The starting design was a 118-residue nanobody modelled against a HAD-IB family hydrolase from Desulfobulbales.

Target sequence: MNLALFDFDGTISNRDSFVLFSRYLNPQKFMLATIALSPRIGGYLCGWYANYRLKEDFLGRLYGGRTRAEVDQKASAFCKDVLPTIVRGPALARIRAHQEEGDTVVVVSATPRLVLEPWCRTMGLDIIATELEVDEQLRLTGKIHGLNCWGEEKVVRISARFDLKSYDQISAYGDSKGDLPMLRLAGSGRSHFKPFRQQ

Starting nanobody: EVQLVESGGGLVQPGGSLRLSCAASDYLLDALYMGWYRQAPGKGREFVAAIFLLDLIIYADSVKGRFTISRDNSKNTVYLQMNSLRAEDTAVYYCAAQRSLSDPDTYWGQGTQVTVSS

Computed backbone of the complex, before any changes:
Amino acid sequence: MNLALFDFDGTISNRDSFVLFSRYLNPQKFMLATIALSPRIGGYLCGWYANYRLKEDFLGRLYGGRTRAEVDQKASAFCKDVLPTIVRGPALARIRAHQEEGDTVVVVSATPRLVLEPWCRTMGLDIIATELEVDEQLRLTGKIHGLNCWGEEKVVRISARFDLKSYDQISAYGDSKGDLPMLRLAGSGRSHFKPFRQQ
Amino acid sequence: EVQLVESGGGLVQPGGSLRLSCAASDYLLDALYMGWYRQAPGKGREFVAAIFLLDLIIYADSVKGRFTISRDNSKNTVYLQMNSLRAEDTAVYYCAAQRSLSDPDTYWGQGTQVTVSS
């Protein structure tokens, strides 16, 4: 039995699903949040402002105070109507080939779980992703719960979920610097960097 | 890694025009930020123009009405059309991009010189 690890944005998809969902959720708030944060983006590019602070402020403006149920409904609709239009055909074919061989296929993404989970469920995929914080009233706070699922954190979470030694082989598919630690988990010839870009 | 390569700089007389290009070596997924900064000798780097999160365009006050930023996603390229150039526009122009909300890195080009003199 083998393990197959896939980054989502840029690997399975040809667009950024988190940005697209954030706009889908509320286009007007998306625009207003972008305007409000534009001076900080300039400061961030010059090294004045940490990326985590920018991401949390953006999430807070877009997601803060929304009920989990409301966002889940939007995510289900997004995964039905929008997400399939950005999935690369060759990536989908590779996922199905792994599944036909009886491999465990896992999406490992910095995009919040709630955005991708309805699609992963429909496809029969496991998911490891960034978690958004929910308060006691079942409302999103706009903060990340724990750490961003990026870089070394991908390996930490994969290793916590799966006993890697129990698999005969590991294949990994990624497209950016944030995927390099995950790609190193794969055996020789099974690490695929930017494998689907010609879609 | 994403590499940004600027081109189109040069020497031009006041009132003239130049068009800068910034080509990305890799696909930029709905980038958080794609834009231009400039740095004159002995001065700090200053904001010129940017495209934020898909379609929001912002200009520095000093260039409004003279400069136009645009992009062609099919070519991974951002353009800066500079009209009615002035001596104070003389600087090295840098392209910058943030690939995604999840990527902590900012990518900078090497810069292209723009010189406005008679």

All three binding loops met the target. CDR1 formed salt bridges with target Arg15, Lys194 and Arg197, while CDR2 lay against a largely nonpolar helical surface including Val19, Phe30 and Ile41. CDR3 reached target Phe18 and Trp150 and paired charges with Asp175 and Lys177. Numbering runs sequentially along each chain and follows no antibody scheme.

Every structure and effect described here was predicted by computer, and none was measured. Each design was built on the best one so far, called the template.

The first mutation was Leu54Pro, at a CDR2 leucine that rested against target Val19, Arg23 and Phe30. The predicted outcome for binding was an improvement, and this became the template. The proline touched target Met31 instead, while binder Leu101 gained a backbone hydrogen bond to target Asp16. Proline restricts the backbone, so it may have settled the loop in a useful position.

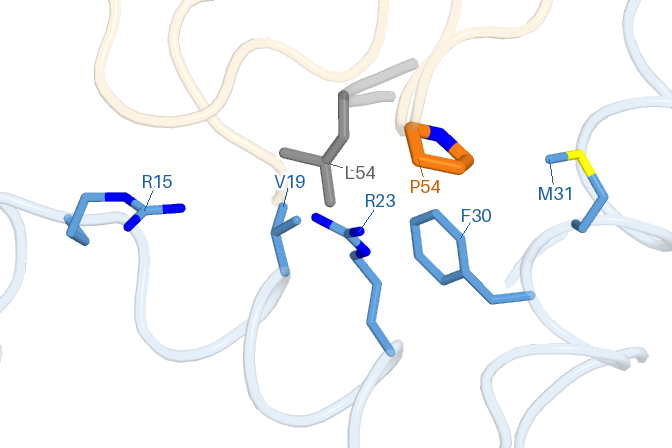
Leu54Pro, with the old side chain gray, the new one orange and target residues, including Val19, Phe30 and Met31, blue. Throughout, dashed lines are the polar contacts of just the one model drawn; only those that persist from model to model count as bonds in the text.

Leu56Gly, Leu101Ala and Ser102Gly were evaluated together. Leu56 had touched target Thr34 and Ile35, Leu101 had lain against Phe18, Val19 and Phe58, and Ser102 had met Ala110 and Asn148. The computed call was strongly unfavorable, and the template stayed. The nanobody could not be placed reliably. Lost nonpolar bulk and floppier loops are plausible causes, though no single mutation can be blamed.

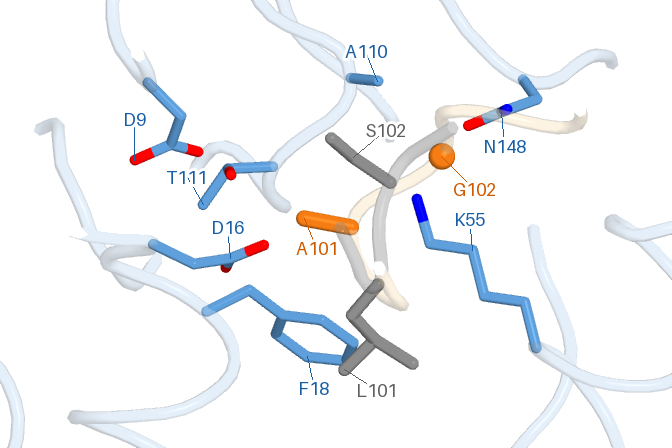
Leu101Ala and Ser102Gly near target Asp16, Phe18, Lys55 and Ala110.

Asp30Asn altered a CDR1 residue that formed a salt bridge with target Arg15 and a hydrogen bond to the backbone of Asp16. With it engineered in, the target was predicted to find the nanobody a far looser partner, so it was dropped. The asparagine only grazed target Asn14 and Arg15, and binder Asp26 lost its salt bridges too. The damage seemed to spread along CDR1, beyond the missing charge itself.

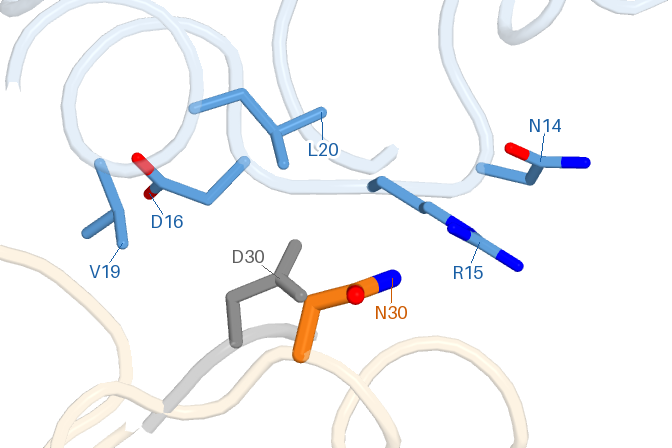
Asp30Asn beside target Asn14, Arg15 and Asp16.

Tyr27Lys, Leu32Phe and Leu53Asn changed lightly engaged residues. Tyr27 had brushed target Asn14, Arg15 and Arg197, Leu32 had skimmed Phe30 and Phe58, and Leu53 had just reached Val19, Phe30 and Thr34. In the model, the combination appeared to leave the nanobody much worse at binding, and it was set aside. No dependable pose emerged, so contacts could not explain the loss.

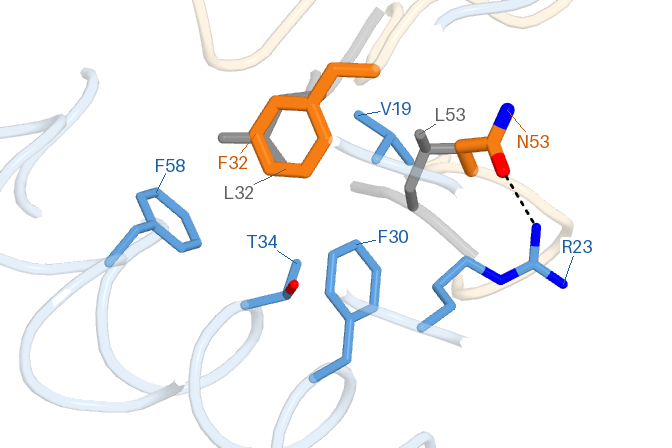
Leu32Phe and Leu53Asn near target Val19, Phe30, Thr34 and Phe58.

Ser102Asp put a charge on a CDR3 residue that touched target Ala110 and made a backbone hydrogen bond to Asn148. The prediction was that it greatly weakened binding, and the template kept its serine. The nanobody had no well-defined placement. In this template, the carboxylate may have been repelled by target Asp9 and Asp16 without adequate compensation.

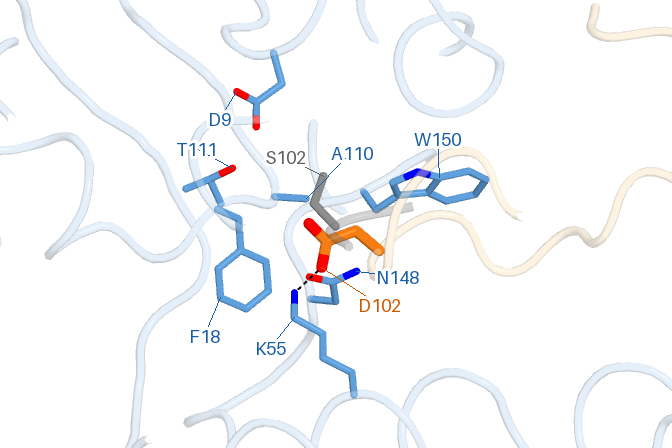
Ser102Asp among target Asp9, Lys55, Ala110 and Asn148.

Leu53Trp enlarged the CDR2 residue that only skimmed target Val19, Phe30 and Thr34. The modelled result was an improvement in binding, and the mutation joined Pro54 in the template. Tryptophan settled against target Val19, Leu20, Arg23 and Phe30. Its broad ring probably covered nonpolar surface that leucine could scarcely reach.

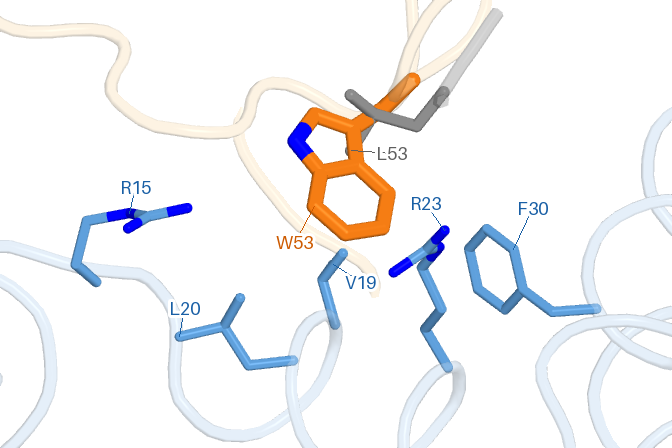
Leu53Trp with target Val19, Leu20, Arg23 and Phe30.

Pro54Gly replaced a proline that by now only brushed target Arg23 and Phe30. Its predicted effect on binding was unfavorable, and proline stayed. Glycine made no lasting contact, and neighboring Trp53 traded target Leu20 and Arg23 for Thr34 and Phe58. With neither a side chain nor much backbone restraint, glycine may have supported the loop poorly.

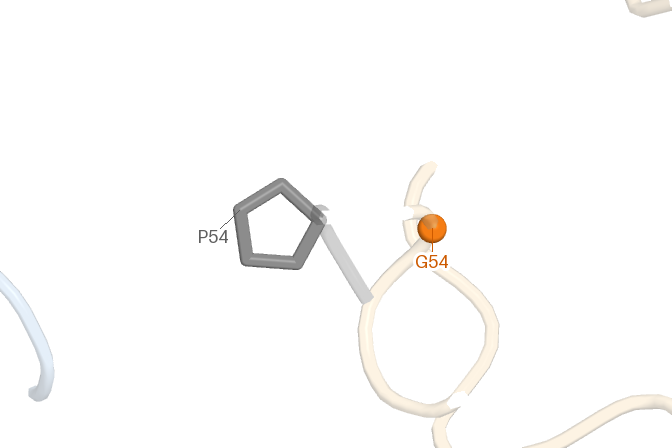
Pro54Gly, with the old binder laid onto the new pose and no target residue close enough to draw.

Leu29Ser, Trp53Glu and Ser100Leu spanned all three loops. Leu29 had leaned on target Asn14 and Arg15, Trp53 had covered the patch around Val19 and Phe30, and Ser100 had grazed Asp16 and Lys55. The target was expected to find this design a much looser partner, and it was discarded. In a shifted pose, Ser29 lost steady contact, Glu53 paired with target Arg15, and Leu100 lay against Asp9 and Asp16. The new salt bridge apparently could not offset the combined losses, which included the aromatic packing.

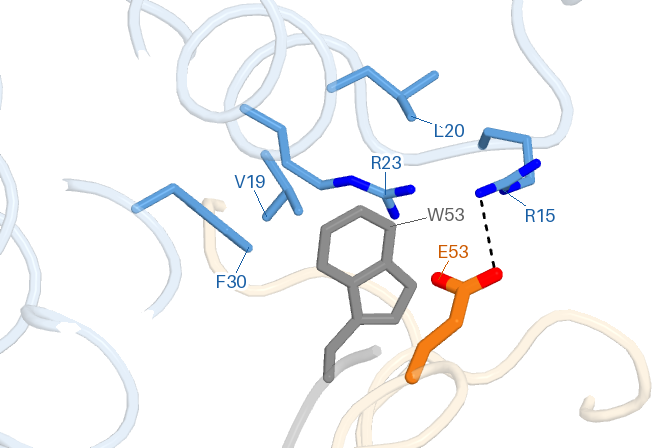
Trp53Glu near target Arg15, Val19, Arg23 and Phe30.

Pro54Leu, Ile58Phe and Ser102Asp came next. Pro54 had lightly touched target Arg23 and Phe30, Ile58 had rested on Ser38, and Ser102 had met Ala110 and Asn148. In the model, they appeared to leave the nanobody better at binding, and all three joined Trp53 in the template.

The pose shifted. The restored binder Leu54 lay on target Phe30, Met31 and Thr34, and binder Phe58 spread across target Ser38, Ile41, Gly42 and Leu45. Asp102 formed a salt bridge with target Lys55, despite sitting near Asp9 and Asp16. The new seating may have accommodated an aspartate that had been very costly alone, but the three contributions could not be separated.

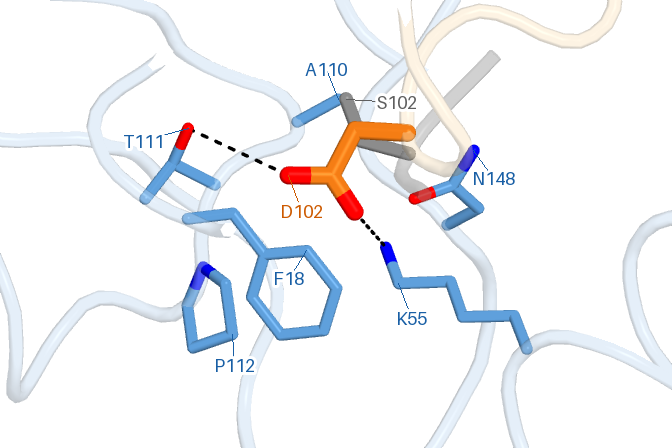
Ser102Asp with target Phe18, Lys55, Ala110 and Asn148.

Tyr33Phe removed the hydroxyl from a CDR1 ring lying against target Tyr44 and Leu45. The prediction was that binding stayed about the same, and the template kept tyrosine. Phenylalanine touched the same residues, suggesting that the ring did the useful work.

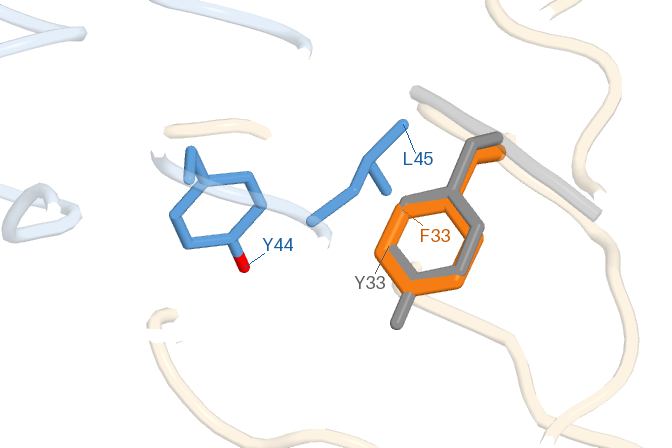
Tyr33Phe beside target Tyr44 and Leu45.

Asp30Ser shortened the residue that still bonded to target Arg15 and the Asp16 backbone. The computed outcome was essentially no change in binding, and aspartate stayed. Serine made no steady contact, but binder Leu28 moved against target Gly10, Arg15 and Asp16. That packing may have replaced the salt bridge. Asp30Asn had shown no such compensation by Leu28, although it was made on an earlier template.

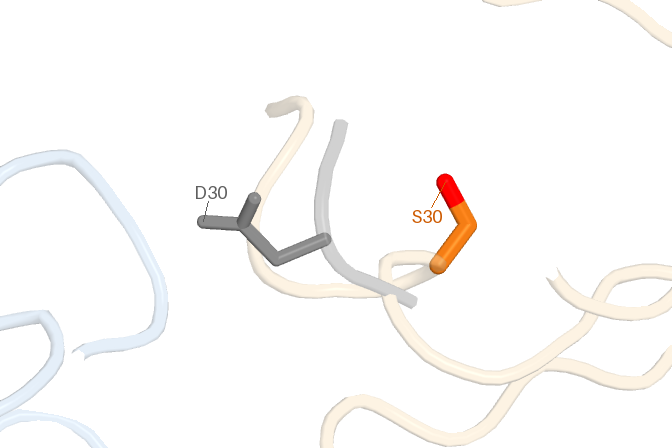
Asp30Ser, with the old binder overlaid on the new pose and no target residue near enough to show.

Trp53Ser, Phe58Ile and Asp102Ser were evaluated as a set. Trp53 had touched target Val19, Phe30 and Phe58, the binder's own Phe58 had lain along the helix from Ser38 to Leu45, and Asp102 had paired with target Lys55. The predicted verdict was strongly unfavorable, and none was kept. As the pose moved, Ser53 retained only target Phe30, Ile58 met only Ile35, and Ser102 held Ala110 and Asn148 without the salt bridge. Losing both rings and the charge pair probably undid the template's seating.

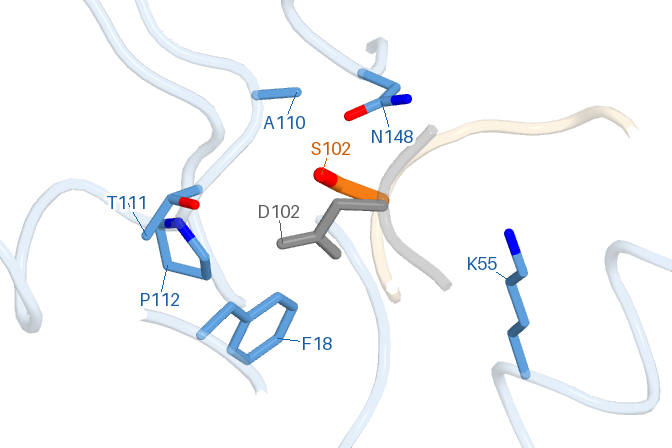
Asp102Ser near target Phe18, Lys55, Ala110 and Asn148.

Asp30Ser, Tyr33Phe and Trp53Phe changed residues that had met, respectively, target Arg15 and Asp16, Tyr44 and Leu45, and the patch of Val19, Phe30 and Phe58. The target was predicted to find this nanobody an essentially unchanged partner, so the template stood. In a shifted pose, Ser30 disengaged, Phe33 kept target Leu45, and Phe53 covered the same patch while adding a backbone hydrogen bond to Arg23. A smaller aromatic ring thus seemed sufficient at position 53, at least in this combination.

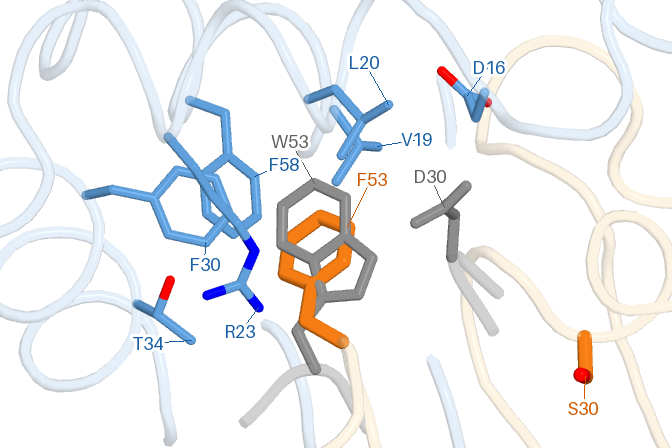
Trp53Phe and Asp30Ser with target Asp16, Val19, Arg23, Phe30 and Phe58.

Tyr33Arg exchanged the ring on target Tyr44 and Leu45 for a flexible, charged chain. In the model, it appeared to leave the nanobody worse at binding, and it was not kept. Arginine reached target Tyr44 but not Leu45, and binder Gln98 lost its hydrogen bond to target Asn51. Given that phenylalanine was tolerated, this surface probably preferred an uncharged ring.

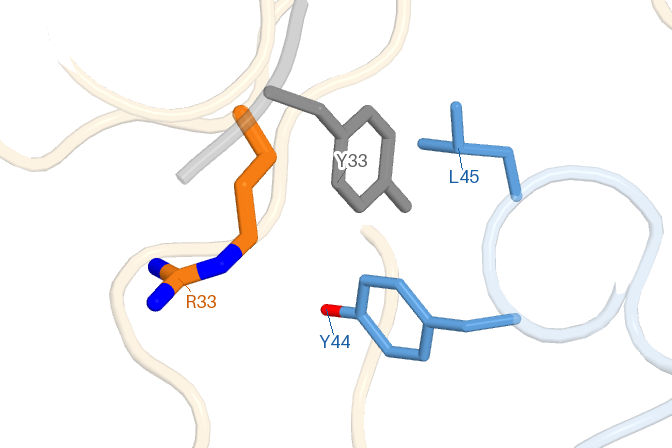
Tyr33Arg next to target Tyr44 and Leu45.

Leu101Tyr enlarged a CDR3 residue nestled among target Phe18, Leu54, Lys55 and Phe58. The prediction was that it weakened binding, and leucine stayed. Tyrosine kept target Phe18 and Lys55 but lost the other two, and binder Ser100 lost its hydrogen bond to target Asp16. The longer, flatter side chain probably fitted this pocket less well.

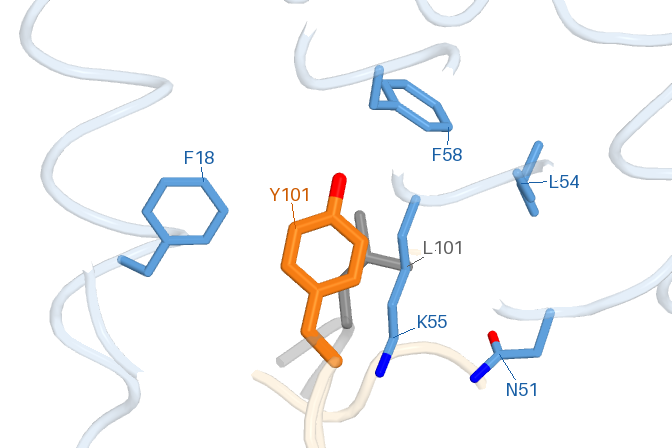
Leu101Tyr among target Phe18, Asn51, Leu54, Lys55 and Phe58.

Leu54Phe was made at the binder leucine resting on target Phe30, Met31 and Thr34. The modelled outcome was no real change in binding, and the template was retained. Phenylalanine touched the same residues, so the site seemed to have room for a ring without rewarding it.

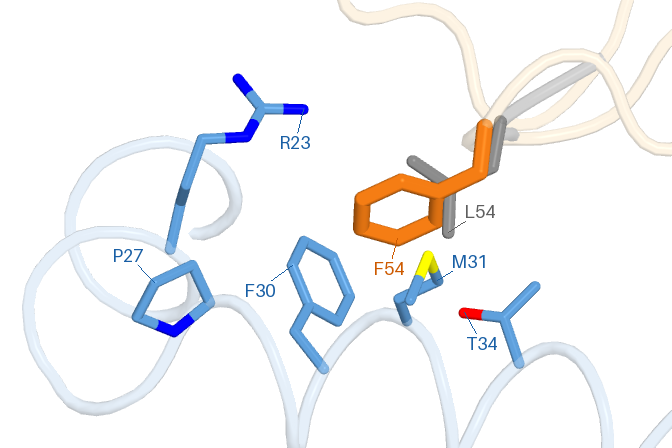
Leu54Phe beside target Phe30, Met31 and Thr34.

Pro104Tyr was evaluated at a CDR3 proline lying against target Asn51 and Trp150. The computed call was unfavorable, and proline remained. Tyrosine kept both partners, so its own contacts did not explain the decline. Binder Gln98 lost its hydrogen bond to target Asn51, hinting that proline had helped shape the loop.

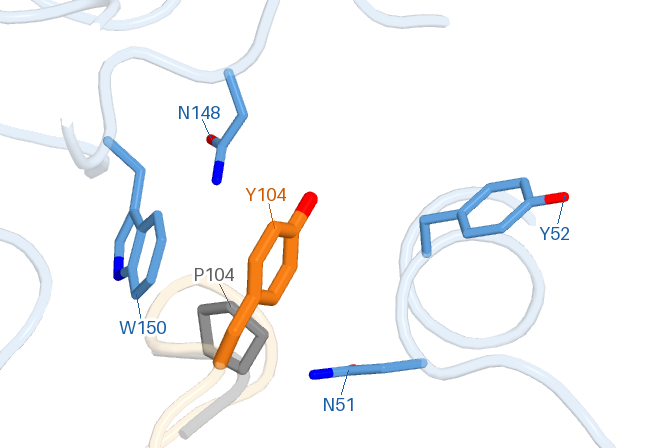
Pro104Tyr with target Asn51, Tyr52, Asn148 and Trp150.

Tyr27Leu replaced a CDR1 ring that touched target Asn14 and Arg88 and hydrogen-bonded to the latter. The target was expected to find this design about as tight a partner as before, and tyrosine stayed. Leucine made no persistent contact, while binder Leu29 gained one with target Arg15. The tyrosine's interactions were apparently minor or easily replaced.

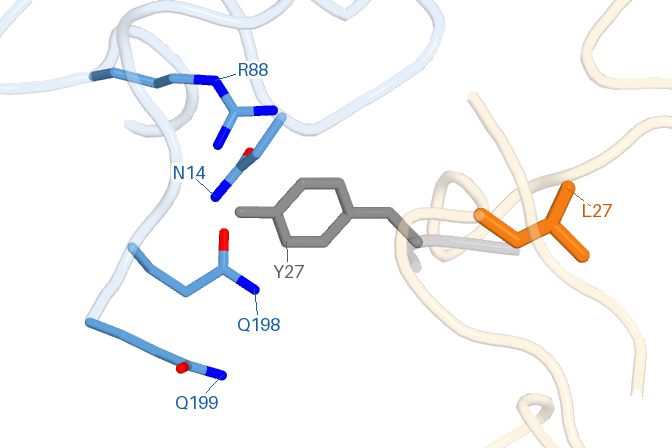
Tyr27Leu near target Asn14, Arg88, Gln198 and Gln199.

The best design overall was the template produced by Pro54Leu, Ile58Phe and Ser102Asp. Because position 54 had returned to leucine, it differed from the start only by Leu53Trp, Ile58Phe and Ser102Asp. It was predicted to bind far better than the starting design, with a confidently modelled interface.

Final nanobody: EVQLVESGGGLVQPGGSLRLSCAASDYLLDALYMGWYRQAPGKGREFVAAIFWLDLIFYADSVKGRFTISRDNSKNTVYLQMNSLRAEDTAVYYCAAQRSLDDPDTYWGQGTQVTVSS

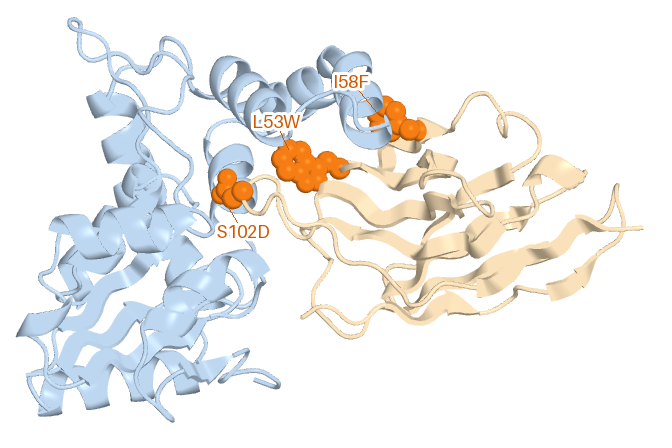
The whole final complex, with the target pale blue, the binder pale orange and side chains that differ from the start as orange spheres.

For this target, the predictions favored aromatic and nonpolar side chains across its helices. In CDR2, that meant tryptophan, or possibly phenylalanine, at position 53 against target Val19 and Phe30. Position 54 accepted proline, leucine or phenylalanine, depending on the template. Phenylalanine at binder position 58, lying along target Ile41 and Leu45, was favored in combination with Leu54 and Asp102, though it was never tested alone. In CDR1, position 33 suited either tyrosine or phenylalanine, while positions 27 and 30 could give up their contacts in the final template.

In CDR3, the predictions favored leucine at 101 against target Phe18, proline at 104 against Trp150, and aspartate at 102 only in a setting where it could pair with target Lys55. They disfavored asparagine at binder position 30, arginine at 33, glycine at 54, tyrosine at 101 or 104, and every combination that put a small polar or acidic residue at 53.